Fitting a nanobody to a loop and strand of an SRPBCC family protein

A protein surface that mixes hydrophobic side chains with charged groups and exposed backbone poses a double problem: a binder must cover the nonpolar atoms without stranding polar ones away from water. This site, on an SRPBCC family protein from Actinomycetes, presented such a mixture across a loop and neighbouring strands and helices.

Target sequence: MATVRVEATISVAAHRVWDAVADVGAVHRRLLPGRVANARIEGDIRILTMPDGSQIRELIVSIDHSLRRMAYTVVEGQRLPLAYHHAAFQVFDDGERCRLVWLTDVLPHAMEAAVRARVERGIAEIAQTLEAGDA

Starting nanobody sequence: EVQLLESGGGLVQPGGSLRLSCAASGFTISGYAMSWVRQAPGKGPEWVSGINAYDDSTYYADSVKGRFTISRDNSKNTLYLQMNSLRAEDTAVYYCAKHLVVGSPGGAYYRGQGTLVTVSS

Structure prediction before any mutation:
């Protein structure tokens, strides 16, 4: 079973990181400006425009402010050959810092390494973007 | 209308080679991740290989790594599977698969009718 878990310690207070994660229509500005050119929300669907103009549609499954957890799944435009995808961010307090955890469940299991490589690069960019914005 | 048509299967001896083709219509394959999936008699489907929609990086099940090569020709809207060093265990119906909506019950593949590969001495 392939569950990819990556974590970053971010030198920004948890409530501020959570505010950015929960602002799902602003992912292209607040989290991943190097990977996503534009994002917008239509109902429960987040529509990402990639730098090459292609679109990815994601269902926002939940935004839980008490758990500081946001879950989503790609429903159209998946760029990796995955039969199943579900992911979540969760933010945990760490004093004046926080821990951002990104969990991704995928099939087939053989895609684990490719998914891990992408989410490792992604969480590094997220941490950099959030820490730069805090200045 | 999305259609996928697999071809190139047949009877081959162990150690032989075959090249499978998948002609796509109703969509442009370069915009989507694509896979080959096989189903041996009496078994469930097995993912064999995939190609991503970012930079055409390729991925393989351990059972075929080093023997099979997935590729595509976007000008012909066609996906390929080059199968070398074939073994009896590779006997199956091979399907080309377009990856669709993730999170739907029952999986995320649209596939054609398949092409039979039989590896037998």
């Amino acid at each position: 079973m392939a569950t990819v878990r990556v974590e970053a310690t971010i030198s920004v207070a948890a409530h501020r990181v959570w505010d950015a994660v929960a602002d799902v229509g602003a992912v292209h500005r607040r989290l991943l400006p190097g990977r996503v050119a534009n994002a917008r929300i239509e109902g429960d669907i987040r529509i990402l425009t990639m730098p090459d103009g292609s679109q990815i549609r994601e269902l926002i499954v939940s935004i839980d402010h008490s758990l500081r957890r946001m879950a989503y799944t790609v429903v159209e435009g998946q760029r990796l050959p995955l039969a199943y995808h579900h992911a979540a961010f969760q933010v945990f307090d760490d004093g004046e810092r926080c821990r951002l955890v990104w969990l991704t469940d995928v099939l087939p299991h053989a895609m684990e390494a490719a998914v891990r490589a992408r989410v490792e690069r992604g969480i590094a960019e997220i941490a950099q973007t959030l820490e730069a914005g805090d200045a | 209308e999305v259609q996928l048509l697999e071809s190139g299967g047949g009877l081959v001896q162990p150690g032989g080679s075959l090249r499978l083709s998948c002609a796509a219509s109703g969509f442009t394959i370069s915009g989507y991740a694509m896979s080959w999936v096989r189903q041996a008699p009496g078994k469930g489907p097995e993912w064999v290989s995939g190609i991503n929609a970012y930079d055409d990086s390729t991925y393989y099940a351990d059972s075929v790594k080093g023997r099979f090569t997935i590729s595509r020709d976007n000008s012909k809207n066609t996906l390929y599977l080059q199968m070398n060093s074939l073994r009896a265990e590779d006997t199956a119906v091979y399907y080309c698969a377009k990856h669709l909506v993730v999170g739907s019950p029952g999986g995320a593949y649209y596939r054609g009718q398949g092409t039979l590969v039989t590896v037998s001495s």

All structures and outcomes below were computed rather than measured, and real binding may differ. Residues are numbered sequentially along each chain, not by an antibody scheme, and all mutations were in the binder.

The first design carried V102T in CDR3, where valine had rested against target Tyr84. Bearing this substitution, the binder was predicted to bind more strongly, and the mutation was kept. Threonine only grazed target Thr73, Val74, Val75, Tyr84 and His85, so the contacts did not clearly explain the gain.

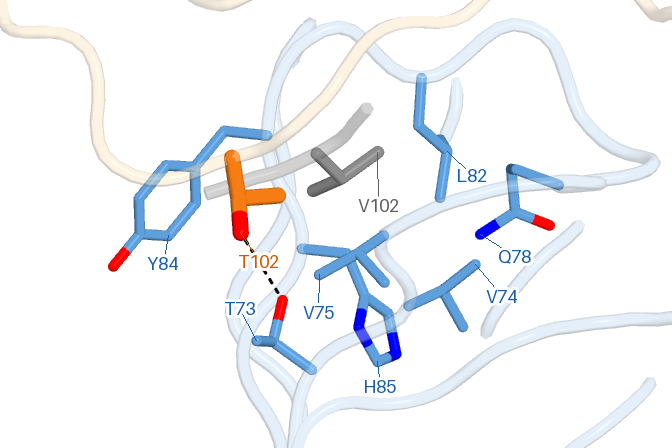
V102T near target Val74 and Tyr84, with the old side chain gray, the new one orange and target residues blue. Each close-up shows one of several predicted models, with close polar atoms joined by dashes; only those that persist from model to model count as bonds in the text.

Y32A+H99Y changed a CDR1 tyrosine with no steady target contact and a CDR3 histidine that hydrogen-bonded to the backbone of target Leu82. In the prediction the pair seemed neutral for binding, and it was not retained. Tyr99 lay against target Leu82 and Ala83, perhaps offsetting the lost hydrogen bond with added packing.

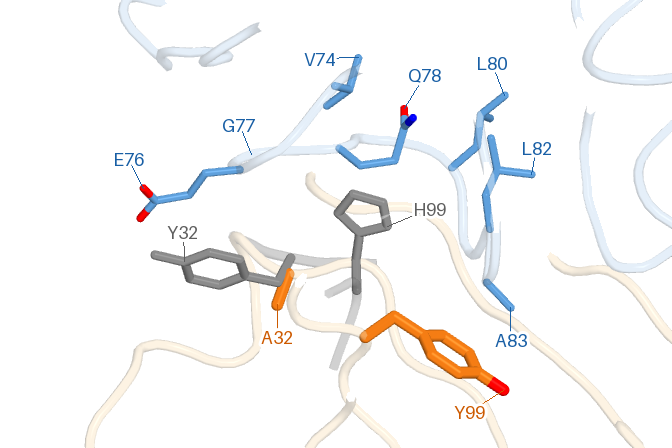
Y32A+H99Y with target Leu82 and Ala83.

N52A shortened a CDR2 asparagine that touched target Leu80. Binding was expected to be on par with the best design so far, which stayed unchanged. Alanine merely brushed target Arg79 and Pro81, while binder Tyr59 reached target Leu80, suggesting that the amide was dispensable.

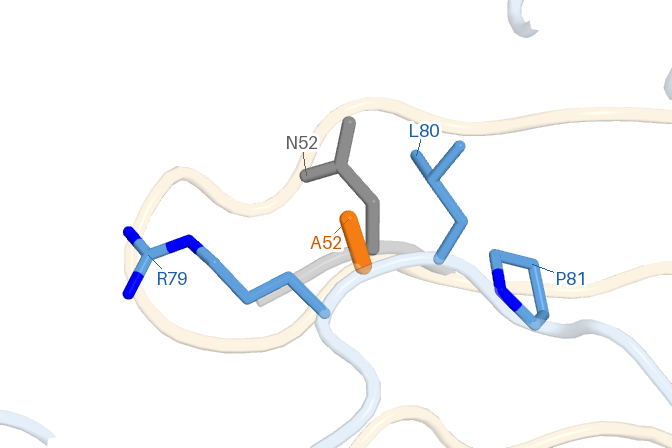
N52A beside target Arg79, Leu80 and Pro81.

I51D replaced a CDR2 isoleucine that scarcely reached target Pro81. With aspartate there, the binder was predicted to bind far less strongly and could not be placed reliably. This position usually faces a nanobody's core, so a buried charge may have disturbed the fold.

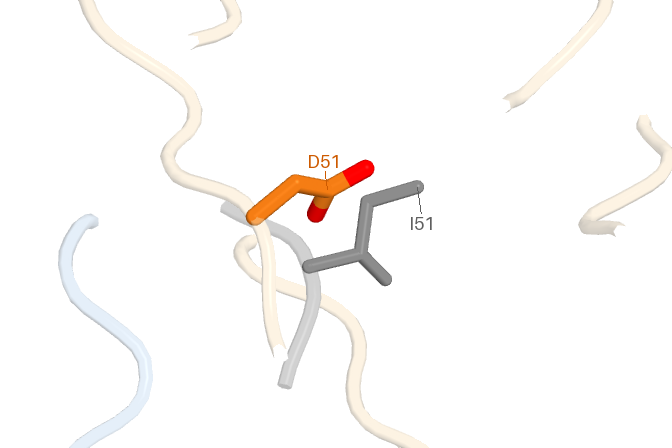
I51D, with no target residue close enough to draw.

Y59M removed a CDR2 ring that lay against target Pro81, Met111 and Ala114. The change seemed to hurt predicted binding badly, leaving no trustworthy arrangement of the complex. Flexible methionine probably could not replace a broad, rigid ring spanning the target's loop and helix.

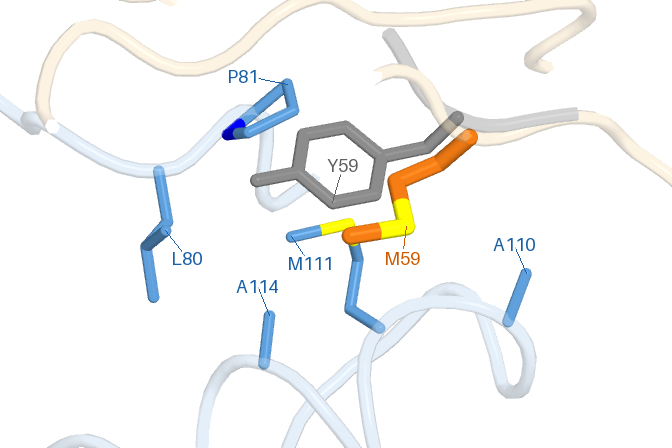
Y59M with target Pro81, Met111 and Ala114.

N52D+H99V altered the asparagine beside target Leu80 and the histidine bonded to target Leu82. This variant was expected to bind more strongly than the best design so far, and both mutations were carried forward. Asp52 still touched target Leu80, and Val99 met target Leu82 without a hydrogen bond. The new negative charge may have suited nearby target arginines, but neither mutation was tested alone.

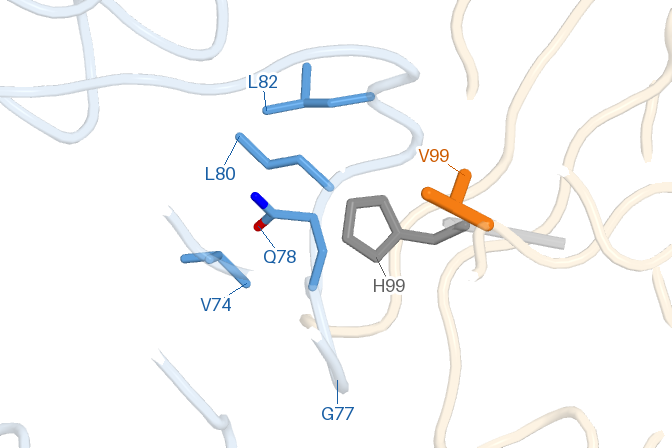
H99V near target Gln78 and Leu82.

Y54G+T102V removed a CDR2 ring that contacted target Arg79, Leu80 and Arg118, and reverted the threonine that skimmed the target strands. Bearing both substitutions, the binder was predicted to bind far less strongly. Gly54 hardly reached target Arg79, although Val102 packed against target Val74, Tyr84 and His85, and binder Asp52 gained a salt bridge to target Arg118. Lost aromatic packing plausibly compounded the reversal of an earlier gain.

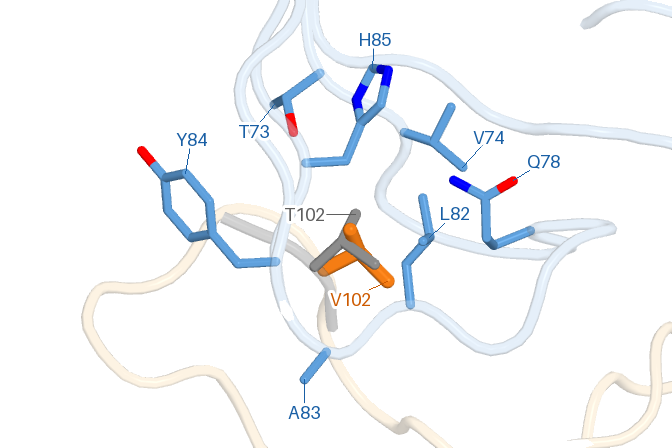
T102V with target Val74, Tyr84 and His85.

A53E+Y59L changed a CDR2 alanine whose backbone hydrogen-bonded to target Arg79, together with the tyrosine spanning target Pro81, Met111 and Ala114. The pair appeared very damaging to modelled binding, and the binder's placement was uncertain. This was consistent with a need for the ring at position 59, though glutamate may also have contributed.

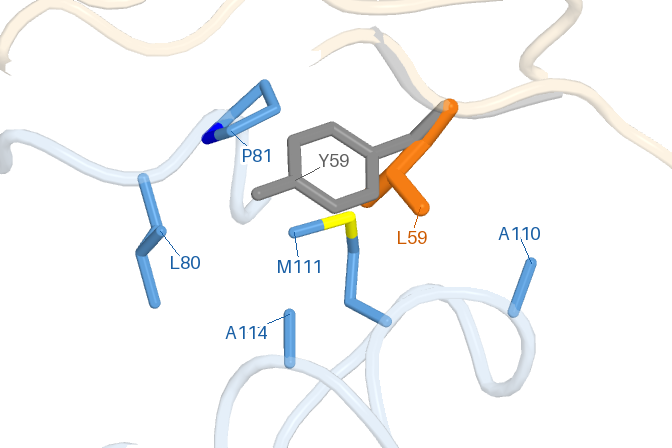
Y59L laid onto the earlier design's pose, with target Pro81, Met111 and Ala114.

G50A+T102Y enlarged two lightly engaged residues, a CDR2 glycine near target Pro81 and the threonine near target Val74. Expected binding was weaker than for the best design so far. Ala50 packed against target Pro81, and Tyr102 hydrogen-bonded to target Thr73, Val74 and Ala83. However, binder Trp47 lost target Pro108 and Ala110, and binder Tyr59 lost target Ala114, suggesting that the added bulk shifted the binder away from the helical patch.

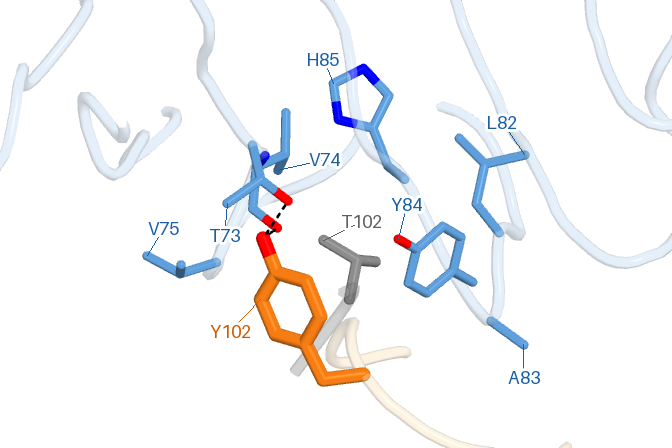
T102Y with target Thr73, Val74 and Ala83.

A53W+G103F replaced the alanine bonded to target Arg79 and a CDR3 glycine that grazed target Thr73, Tyr84 and His85. With these rings, the binder was predicted to bind much less strongly. Trp53 hydrogen-bonded to the backbone of target Gly77 and Gln78 instead of Arg79, while Phe103 found no steady partner. Binder Ala33 and Tyr54 both lost target Leu80, so the fit around the loop had probably been disrupted.

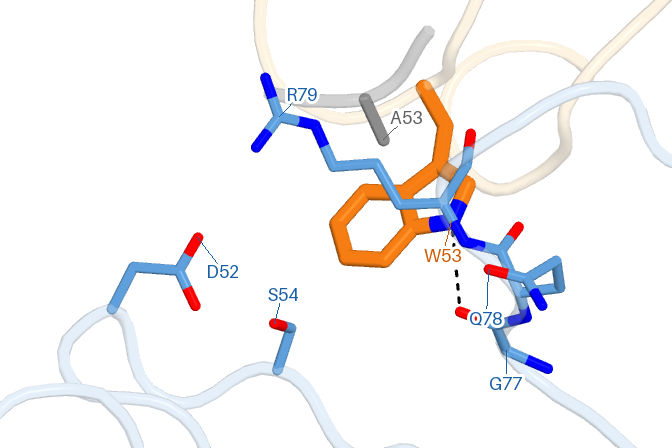
A53W with target Gly77, Gln78 and Arg79.

Y54T exchanged the ring lying against target Arg79, Leu80 and Arg118 for a short polar side chain. This seemed to hurt predicted binding. Thr54 hydrogen-bonded to target Arg79, and binder Asp52 again paired with target Arg118. As in the glycine variant, new polar contacts apparently could not replace a ring covering leucine and arginine side chains.

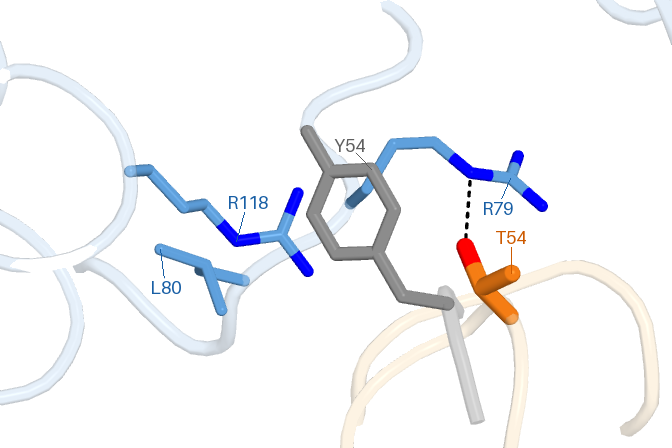
Y54T with target Arg79, Leu80 and Arg118.

L100S+V101N made two CDR3 residues polar; both had only brushed target Val75 and nearby residues. For this variant, binding was expected to be stronger than for the best design so far, and the pair was kept. Ser100 made no steady contact, while Asn101 settled against target Val75. Shedding poorly buried hydrophobic surface may have helped, though the two contributions could not be separated.

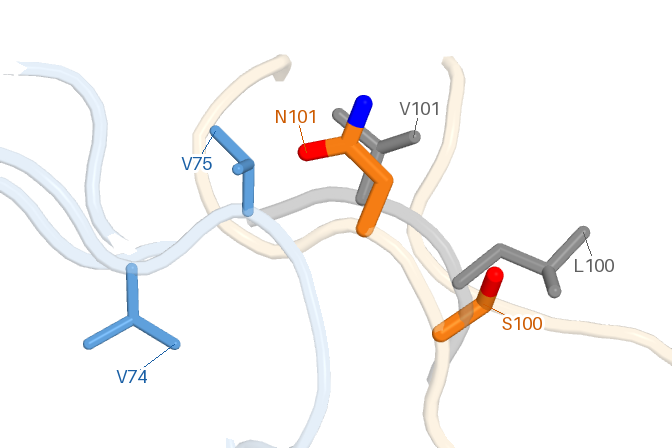
L100S+V101N near target Val74 and Val75.

S35Y enlarged a CDR1 serine at the fringe of target Pro81. Bearing tyrosine, the binder was predicted to bind more strongly, and it became the best design so far. The ring packed against target Pro81 and Ala83, probably filling spare space. Binder Trp47 also gained contact with target Pro81, and binder Thr102 formed a backbone hydrogen bond with target Val74.

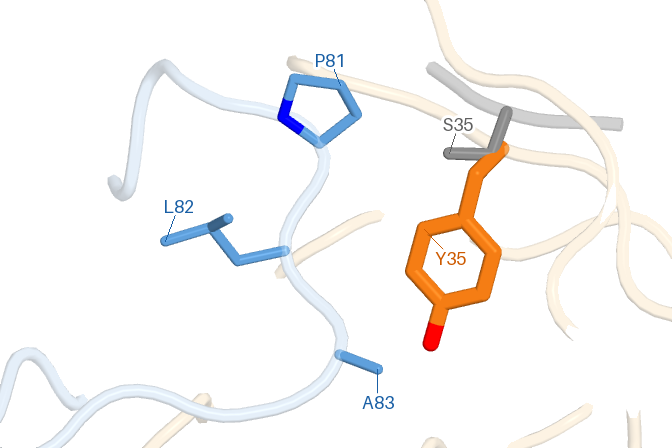
S35Y with target Pro81, Leu82 and Ala83.

N101L replaced the asparagine resting on target Val75 with a nonpolar residue of similar size. The exchange appeared to weaken modelled binding. Leucine only skimmed target Val75 and Glu76, and binder Thr102 lost its hydrogen bonds to target Val74. Asparagine may have supported the loop shape that allowed those bonds.

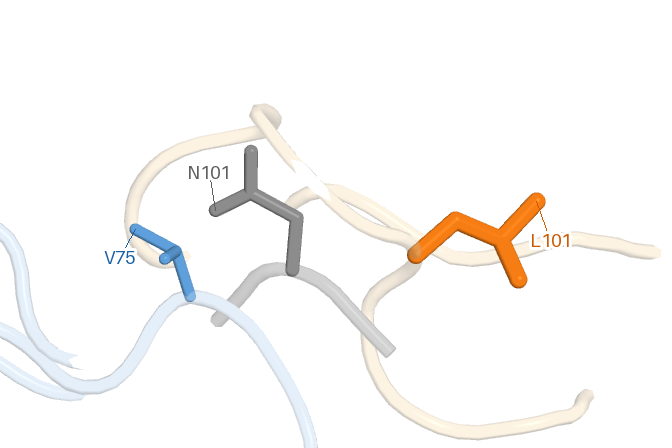
N101L beside target Val75, with the old binder laid onto the new pose.

G31R+G103I changed a CDR1 glycine barely reaching target Arg79 and the CDR3 glycine that by then paired with the backbone of target Val74. Binding was expected to be weaker than for the best design so far. Arg31 remained peripheral, and Ile103 touched target Val75, but binder positions 102 and 103 both lost their backbone pairing with target Val74. That pairing may have required glycine's flexibility at 103.

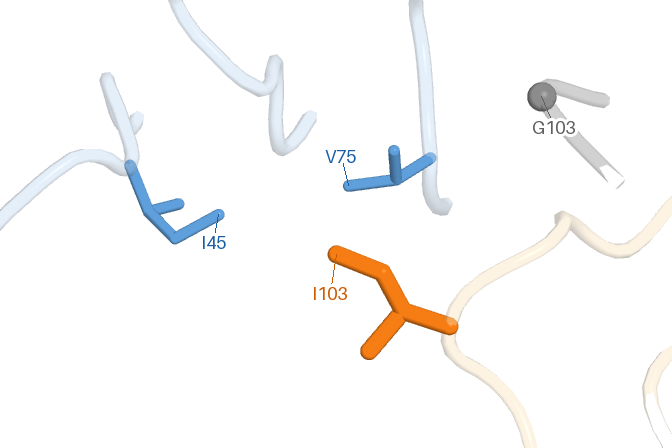
G103I with target Ile45 and Val75, the old binder laid onto the new pose.

S100V+N101W replaced the serine, now hydrogen-bonded to target Glu76, and the asparagine on target Val75. With these substitutions, the binder was predicted to bind less strongly. Trp101 reached target Leu59 and Val75, but Val100 lacked the bond to target Glu76, and binder Thr102 lost its backbone pairing with target Val74. Added hydrophobic contact apparently did not repay those losses.

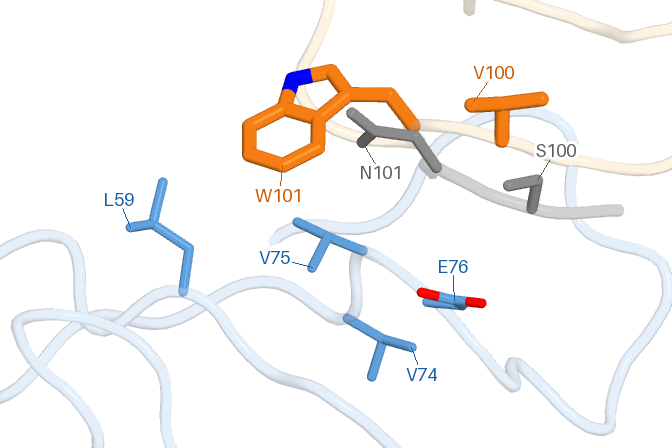
S100V+N101W with target Leu59, Val75 and Glu76.

A33F+S100H enlarged a CDR1 alanine nestled against target Arg79, Leu80 and Pro81, and the serine bonded to target Glu76. The pair seemed to hurt predicted binding severely, and no dependable complex emerged. Phenylalanine probably crowded the target loop, although histidine could have shared the blame.

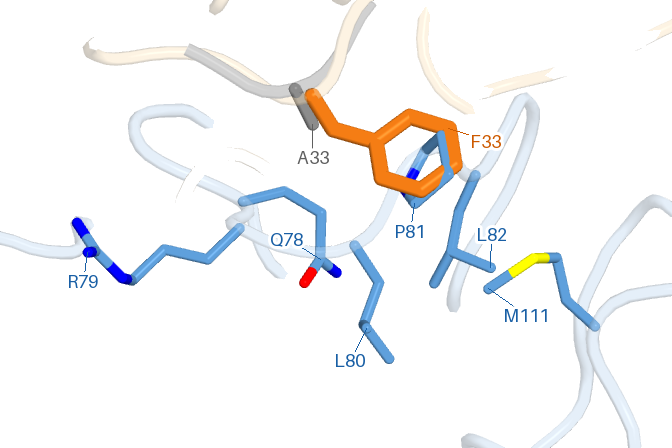
A33F laid onto the earlier design's pose, with target Arg79, Leu80 and Pro81.

The best design overall combined S35Y+N52D+H99V+L100S+V101N+V102T. It was predicted to bind far more strongly than the starting nanobody, with a confidently modelled interface.

Final sequence: EVQLLESGGGLVQPGGSLRLSCAASGFTISGYAMYWVRQAPGKGPEWVSGIDAYDDSTYYADSVKGRFTISRDNSKNTLYLQMNSLRAEDTAVYYCAKVSNTGSPGGAYYRGQGTLVTVSS

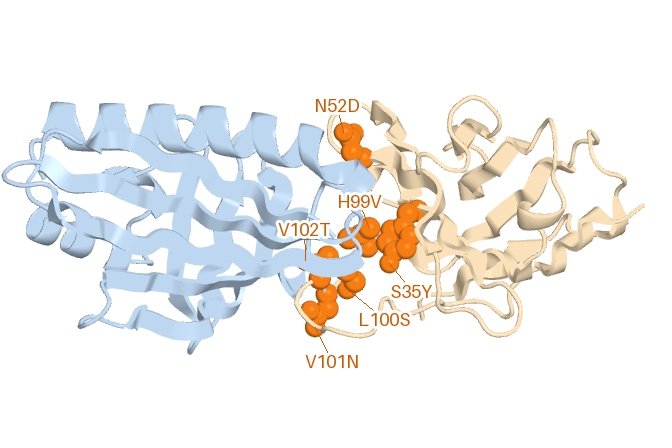
The whole final complex, with the target pale blue, the binder pale orange and side chains that differ from the start as orange spheres.

The predictions favored a binder that enclosed target Arg79, Leu80 and Pro81 with both small and aromatic residues. Binder Ala33 and Ala53 allowed a close approach, while binder Tyr35, Trp47, Tyr54 and Tyr59 covered that loop and the adjoining surface. Aspartate at binder position 52 and valine at 99 were favored as a pair. Along target Val74 to Glu76, the preference was for compact polar or flexible binder residues, Ser100, Asn101, Thr102 and Gly103, which permitted backbone pairing. The changes to avoid were loss of the rings at 54 and 59, a charge at 51, leucine at 101 and, judging from paired mutations, added bulk at 33, 53 or 100 to 103.